A tryptophan on a helix of the urease accessory protein UreE, from Acidobacteriota, was the landmark of this binding site. Alanines, a serine and a tyrosine shared its helix, and a neighboring strand and loops added hydrophobic and charged side chains. The binder was a 65-residue minibinder with three helices.

Target sequence, possibly a single domain: MLPVFKSLPIADRTWREPDLPPTCRAYTRDMITLGWEERLKVRGRRRSDGGVEFGTSLPRGTQLRGGDCLVIDALRLIITVRERPEPVFVLRPLASQEWALLAYHIGNRHLPLMVADDGLVCPEVPGVELLLQQYGIAFVRETRPFTPATAPIDHQH

Starting binder: MPSFAEYARGMSLEVLDIALLALEAYMRREARRNGTTDSEDYKSGREAYREVLEARREKERRLAQ

The two are predicted to dock like this:
Amino acid sequence: MLPVFKSLPIADRTWREPDLPPTCRAYTRDMITLGWEERLKVRGRRRSDGGVEFGTSLPRGTQLRGGDCLVIDALRLIITVRERPEPVFVLRPLASQEWALLAYHIGNRHLPLMVADDGLVCPEVPGVELLLQQYGIAFVRETRPFTPATAPIDHQH
Amino acid sequence: MPSFAEYARGMSLEVLDIALLALEAYMRREARRNGTTDSEDYKSGREAYREVLEARREKERRLAQ
Repeated sequence: MLPVFKSLPIADRTWREPDLPPTCRAYTRDMITLGWEERLKVRGRRRSDGGVEFGTSLPRGTQLRGGDCLVIDALRLIITVRERPEPVFVLRPLASQEWALLAYHIGNRHLPLMVADDGLVCPEVPGVELLLQQYGIAFVRETRPFTPATAPIDHQH
Repeated sequence: MPSFAEYARGMSLEVLDIALLALEAYMRREARRNGTTDSEDYKSGREAYREVLEARREKERRLAQ
């Protein structure tokens, strides 16, 4: 029985599905759909897709990924992270050196970048479209999940 | 316009690591597209990878001093 007081239940670590403790087998399942910026935050008040209020207090440097599980024993609840598809620019330069050079220009400006098998991917955040236009870089707009490379400048450390 | 080698020498270790990831993805894509690692596009990716890796090793040595 949870107390009547207004304490916020906290998830303080993540799990991958195969690693979940057997004691969680009977827990209720819920989801939380998060954009890439929300997945970088290690602390904060959250609301699940099912409407459950909870908090996170994850280890510094955590980046939530799709399929990560947040376990809240006090609520007997497992919340699975889903990555919200978001507006992105997809860059598909032809030459090998252009791939590295684009990573340089974007990374040097501390802008987020994902390296995917089909191209270099940047979210639609302020400054990215202008940069691409300034350098005459061809891009396609898509909607897809985005996870910046582990070296973006501002992890919550 | 600076050469690719000049750009690589100007990159931070963090950016050099991102560039290596990008070149690995490029090489995987070219191998898949062509069904071989003997294409000129794949070899171009491997050469660029070597240049970035050398720049990274040089910068790492410099920062260790």

All structures were computed, and every effect on binding was a judgment from how a prediction model rated the interface, not a measurement. Each variant was made from, and compared with, the best design so far, called the template. Below, residues numbered up to 65 belong to the binder and higher numbers to the target.

At the start, binder helix 2 lay across the target's W99, A100 and Y104 and formed salt bridges to D117. Helix 1 touched Q97, A100, L101 and Y104, while S44 on helix 3 hydrogen-bonded to S96.

The first variant, I18→L, changed a helix 2 isoleucine that only grazed the target's A103, L113 and V115. The result was a large predicted gain, and it became the template. Leucine packed against A103 and L113, although binder A22 lost its contact with V115. Leucine branches farther from the backbone than isoleucine, which probably let it reach this hydrophobic patch, and it also suits a helix better.

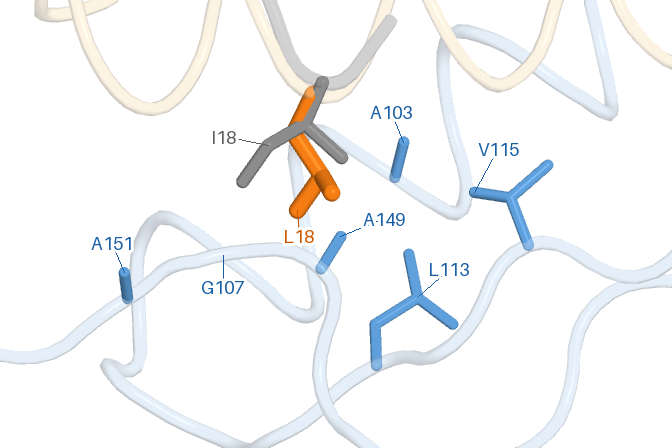
I18→L near A103, L113 and V115, with the old side chain in gray, the new one in orange and target residues in blue. In every panel, a dashed line is a polar contact in that particular model; only those that persist from model to model count as bonds in the text.

D41→N removed the charge from a helix 3 aspartate that had no steady contact with the target. It was predicted to be tolerated, with no clear change, and was not kept. The asparagine made no steady contact either. Elsewhere, binder Y26 gained a hydrogen bond to the L94 backbone, while binder R29 came near the similarly charged R92.

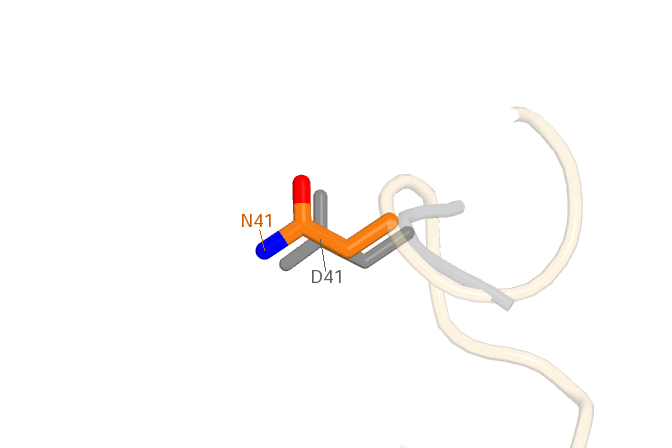
D41→N, with no target residue close enough to be drawn.

In A48→R, a helix 3 alanine that brushed the target's S96 and Q97 gave way to a long, charged side chain. Predicted binding stayed about level, and the template was unchanged. Arginine packed against both residues, so there seemed to be room here but little reward for filling it.

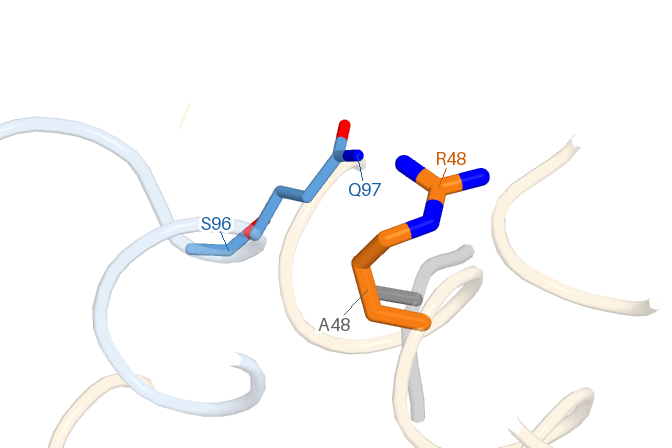
A48→R beside the target's S96 and Q97.

L23→F enlarged a helix 2 leucine that rested on the target's S96 and A100. This was predicted to be highly damaging. The binder could no longer be placed with confidence. Against such small target residues the two helices probably sat too close to admit a rigid ring.

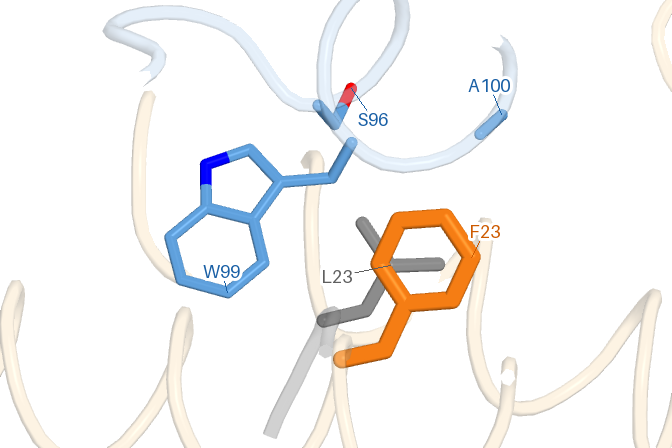
L23→F with the target's S96, W99 and A100.

S12→G + Y26→H + D41→N combined mutations at two positions without steady target contact, in the loop and helix 3, with one at the helix 2 tyrosine that covered A95, S96 and W99. The variant was a far poorer predicted binder. Histidine hydrogen-bonded to S96 and W99 and packed on both, but no longer on A95. Binder N41 and G45 gained backbone hydrogen bonds to S96, while S44 lost its backbone bond and L23 its packing there. Since D41→N had been neutral alone, suspicion fell on the other two.

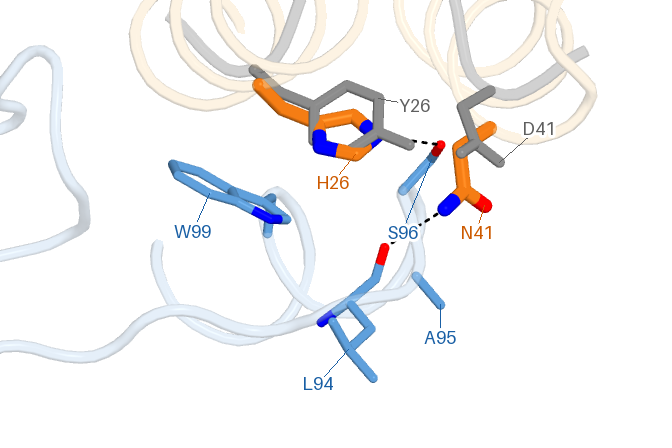
Y26→H and D41→N near the target's L94, A95, S96 and W99.

E14→D + Y26→H paired the same histidine with a shortening of the helix 2 glutamate that touched the target's T150. A large predicted loss followed. Aspartate made no steady contact, and histidine again traded A95 packing for hydrogen bonds to S96 and W99. Binder S44 lost its bonds to S96 as G45 gained one. The recurring pattern suggested that a smaller, polar ring suited this spot poorly, though the histidine was not tested alone.

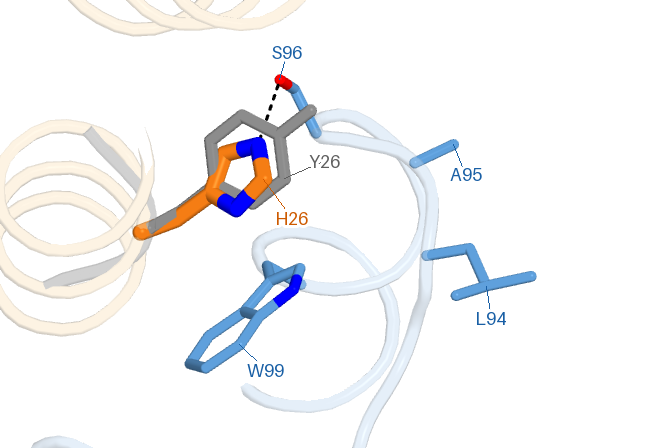
Y26→H against the target's L94, A95, S96 and W99.

Two helix 2 alanines grew in A22→L + A25→F. A22 had packed on the target's W99, and A25 had lightly touched W99, V115 and A116. The pair was predicted to weaken binding severely, and no reliable binding mode emerged. The tryptophan probably left little space beneath helix 2, although either mutation could have been responsible.

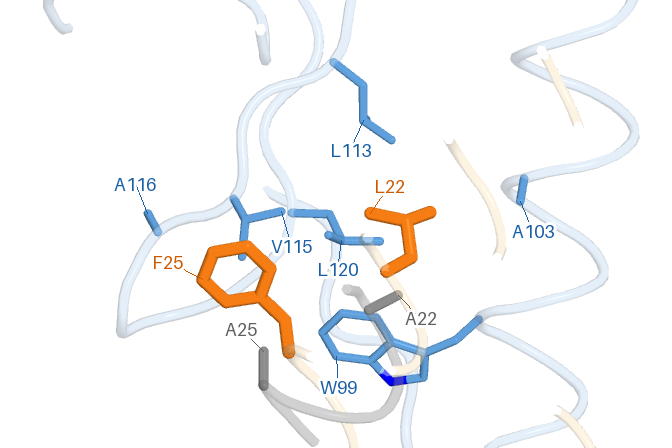
A22→L and A25→F around the target's W99, A103, L113, V115 and A116.

L21→R + Y26→F + E60→R altered the helix 2 leucine on the target's V115, the tyrosine over A95, S96 and W99, and a helix 3 glutamate with no steady contact. Together they gave a predicted loss. Phenylalanine kept the tyrosine's packing, and R60 stayed off the target. R21 left V115 and hydrogen-bonded to the A149 backbone, so lost hydrophobic contact was a plausible cause, though not an isolated one.

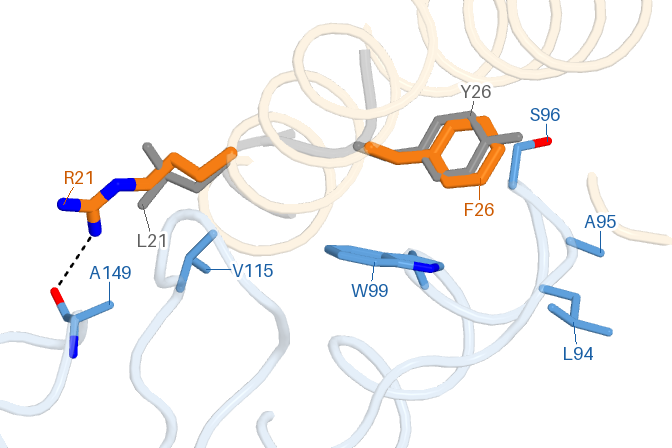
Y26→F and L21→R with the target's A95, S96, W99, V115 and A149.

L21→K + R32→L replaced the same leucine on V115, along with a helix 2 arginine that by then only skimmed the target's D117. This variant was a poorer predicted binder than the template. Lysine still packed on V115, L32 made no steady contact, and binder R29 lay against D118 and close to R92. A charged side chain may have covered valine less well, or the positive charge near D117 may have been missed.

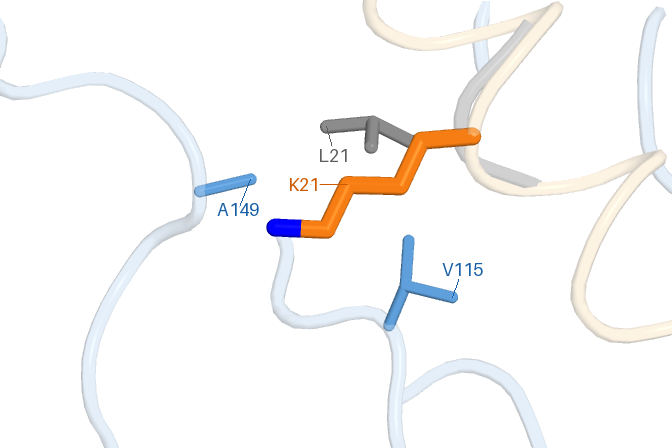
L21→K beside the target's V115 and A149.

Y26→V + G45→L took away the ring over A95, S96 and W99 and added a side chain to a helix 3 glycine that just reached S96. The combination was predicted to be very damaging, and the binder's position became uncertain. Valine would cover less of the tryptophan and leucine could crowd S96, but the two effects could not be separated.

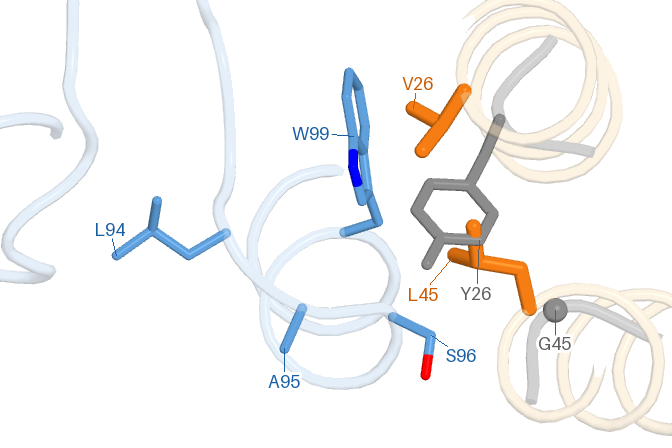
Y26→V and G45→L near the target's L94, A95, S96 and W99.

S12→G was then made alone, in the loop between binder helices 1 and 2, where serine had no steady target contact. It was predicted to weaken binding. Glycine made no contact either, so the contacts offered no explanation; a looser loop was one possibility. The loss was smaller than in the earlier triple variant, consistent with Y26→H having added to that one.

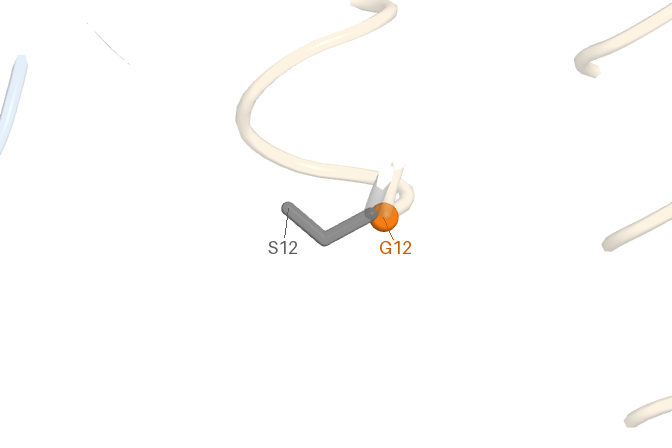
S12→G, with no target residue near enough to appear.

L21→V shortened the leucine on the target's V115 while keeping it hydrophobic. The outcome was a predicted loss, even though valine still packed on V115. Its shorter reach or weaker preference for helices may have been the cause. Whatever part charge played in the arginine and lysine variants, being nonpolar was not enough here.

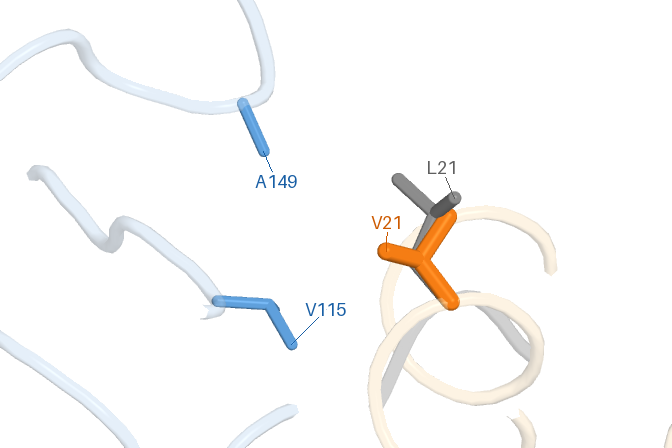
L21→V next to the target's V115 and A149.

Y7→E + Y26→H changed both interface tyrosines, the one on helix 1 that lay on the target's L101 and Y104 and the one over A95, S96 and W99. Predicted binding fell steeply, with no dependable placement of the binder. A carboxylate would be ill suited to a leucine and an aromatic ring, but earlier histidine variants had also suffered large losses, so the glutamate's share was unknown.

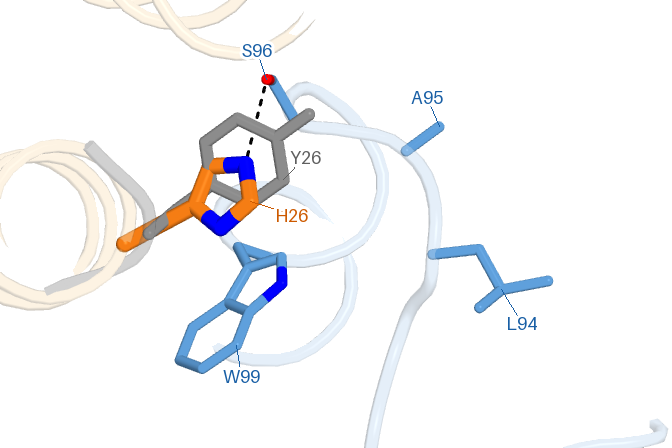
Y26→H shown with the target's L94, A95, S96 and W99.

L21→Y + R28→E + G45→E involved the leucine on V115, the helix 2 arginine that formed a salt bridge with the target's D117, and the glycine at the edge of S96. The predicted loss was large, and the complex could not be modelled confidently. Reversing the charge would be expected to turn attraction to D117 into repulsion, and added bulk at 21 or 45 may also have contributed.

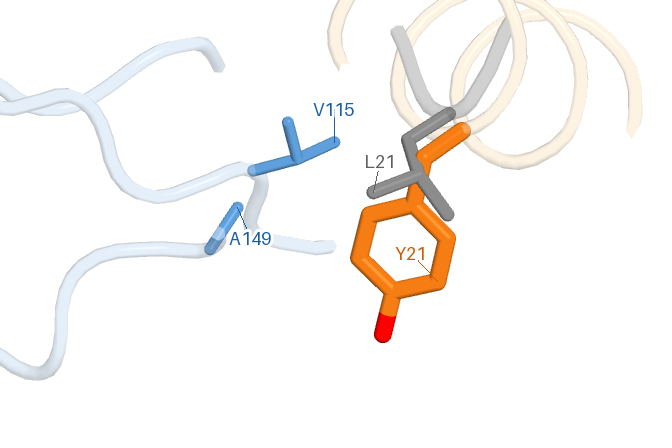
L21→Y near the target's V115 and A149, with the variant overlaid on the template's pose.

Y7→F + V15→I + D41→N removed the hydroxyl from the tyrosine on L101 and Y104, enlarged the helix 2 valine on Y104 and G107, and repeated the helix 3 mutation away from the target. The set was predicted to be advantageous and became the new template. F7 and I15 kept their predecessors' partners, and N41 had none. Binder Y26 hydrogen-bonded to the L94 backbone, and R29 lay against D118 and near R92. D41→N alone had brought similar shifts without benefit, so a better hydrophobic fit around Y104 was the likelier source, through position 7, 15 or both.

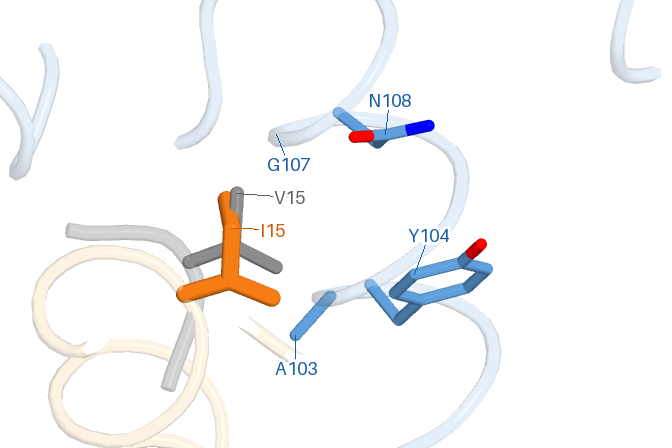
V15→I among the target's A103, Y104, G107 and N108.

I15→F + R28→N further enlarged the side chain on the target's Y104 and G107 and neutralized the arginine paired with D117. It proved a much poorer predicted binder. Phenylalanine kept both contacts and reached N108 as well, while asparagine made no steady contact. The missing salt bridge was a likely cost, although the ring may also have been too bulky so near the target's backbone at G107.

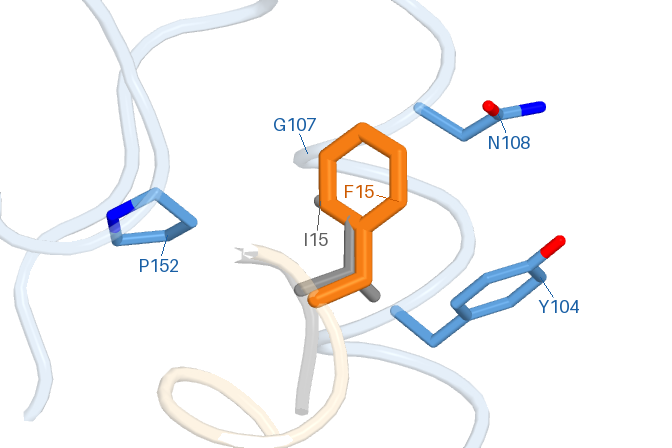
I15→F with the target's Y104, G107, N108 and P152.

F4→L + A19→W + Y26→Q changed the helix 1 phenylalanine on Q97, A100 and L101, the helix 2 alanine on A100, and the tyrosine that bonded to L94 and covered A95, S96 and W99. This was predicted to weaken binding greatly, leaving no trustworthy pose. Tryptophan was unlikely to fit where two alanines had met, but the loss of either original ring could also have mattered.

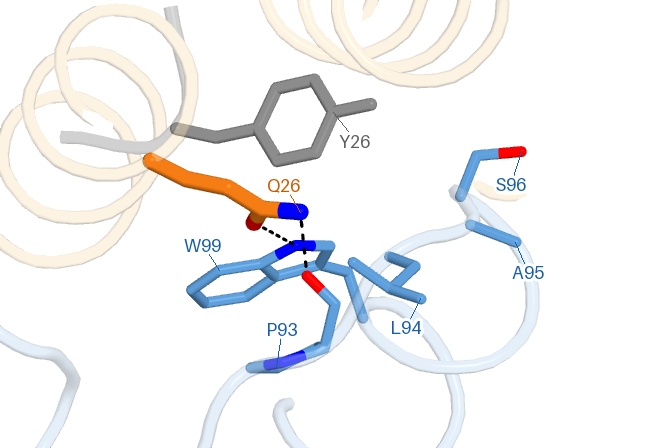
Y26→Q near the target's P93, L94, A95, S96 and W99.

F7→I + Y26→F put an aliphatic side chain in place of the ring on the target's L101 and Y104, and removed the hydroxyl from the tyrosine bonded to the L94 backbone. The pair brought a predicted gain and was kept. I7 retained both partners, and F26 packed on A95, S96 and W99 without the hydrogen bond. Neither mutation could be credited alone, but position 7 apparently did not need a ring, nor position 26 a hydroxyl. That made the arginines the likelier cause of the earlier loss involving Y26→F.

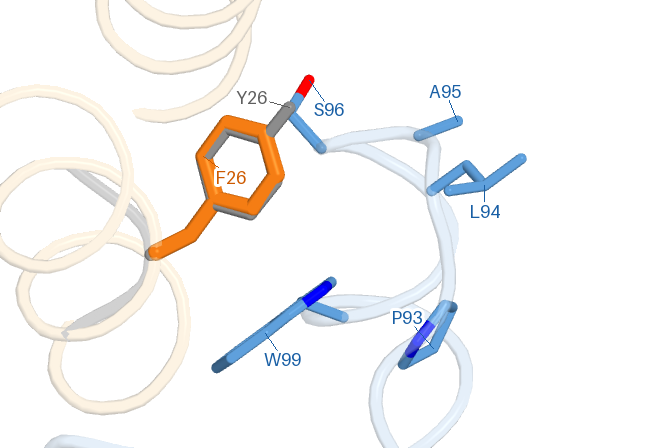
Y26→F beside the target's P93, L94, A95, S96 and W99.

This variant was the best overall, carrying Y7→I + V15→I + I18→L + Y26→F + D41→N relative to the start. It was a far better predicted binder than the starting design, with a confidently modelled interface.

Final binder: MPSFAEIARGMSLEILDLALLALEAFMRREARRNGTTDSENYKSGREAYREVLEARREKERRLAQ

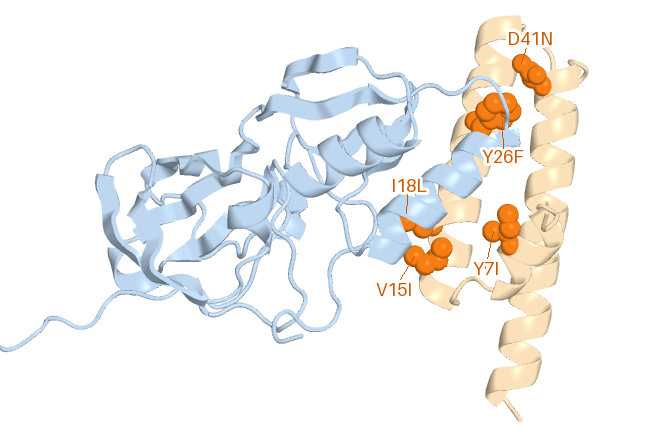
The whole final complex, with the target in pale blue, the binder in pale orange and side chains that differ from the start as orange spheres.

For this target, the predictions favored a closely fitted hydrophobic face along the W99 helix. Leucine at binder position 18, against A103 and L113, was the best-supported improvement, and leucine was also preferred at 21, on V115, and at 23, on S96 and A100. Evidence from combined mutations favored phenylalanine or tyrosine at 26, over A95, S96 and W99, and medium-sized nonpolar side chains at 7 and 15, around Y104. The best design also retained F4 and M11 on the target helix, alanines at 19 and 22 facing A100 and W99, and two polar anchors, R28 to D117 and S44 to S96.

The predictions argued against phenylalanine at 23, valine at 21 and glycine at 12. Less directly, they disfavored bulk at 19, 22, 25 and 45, charge at 7 or 21, a small or polar replacement at 26, and loss of the positive charge at 28. New hydrogen bonds or additional contacts did not by themselves signal stronger predicted binding.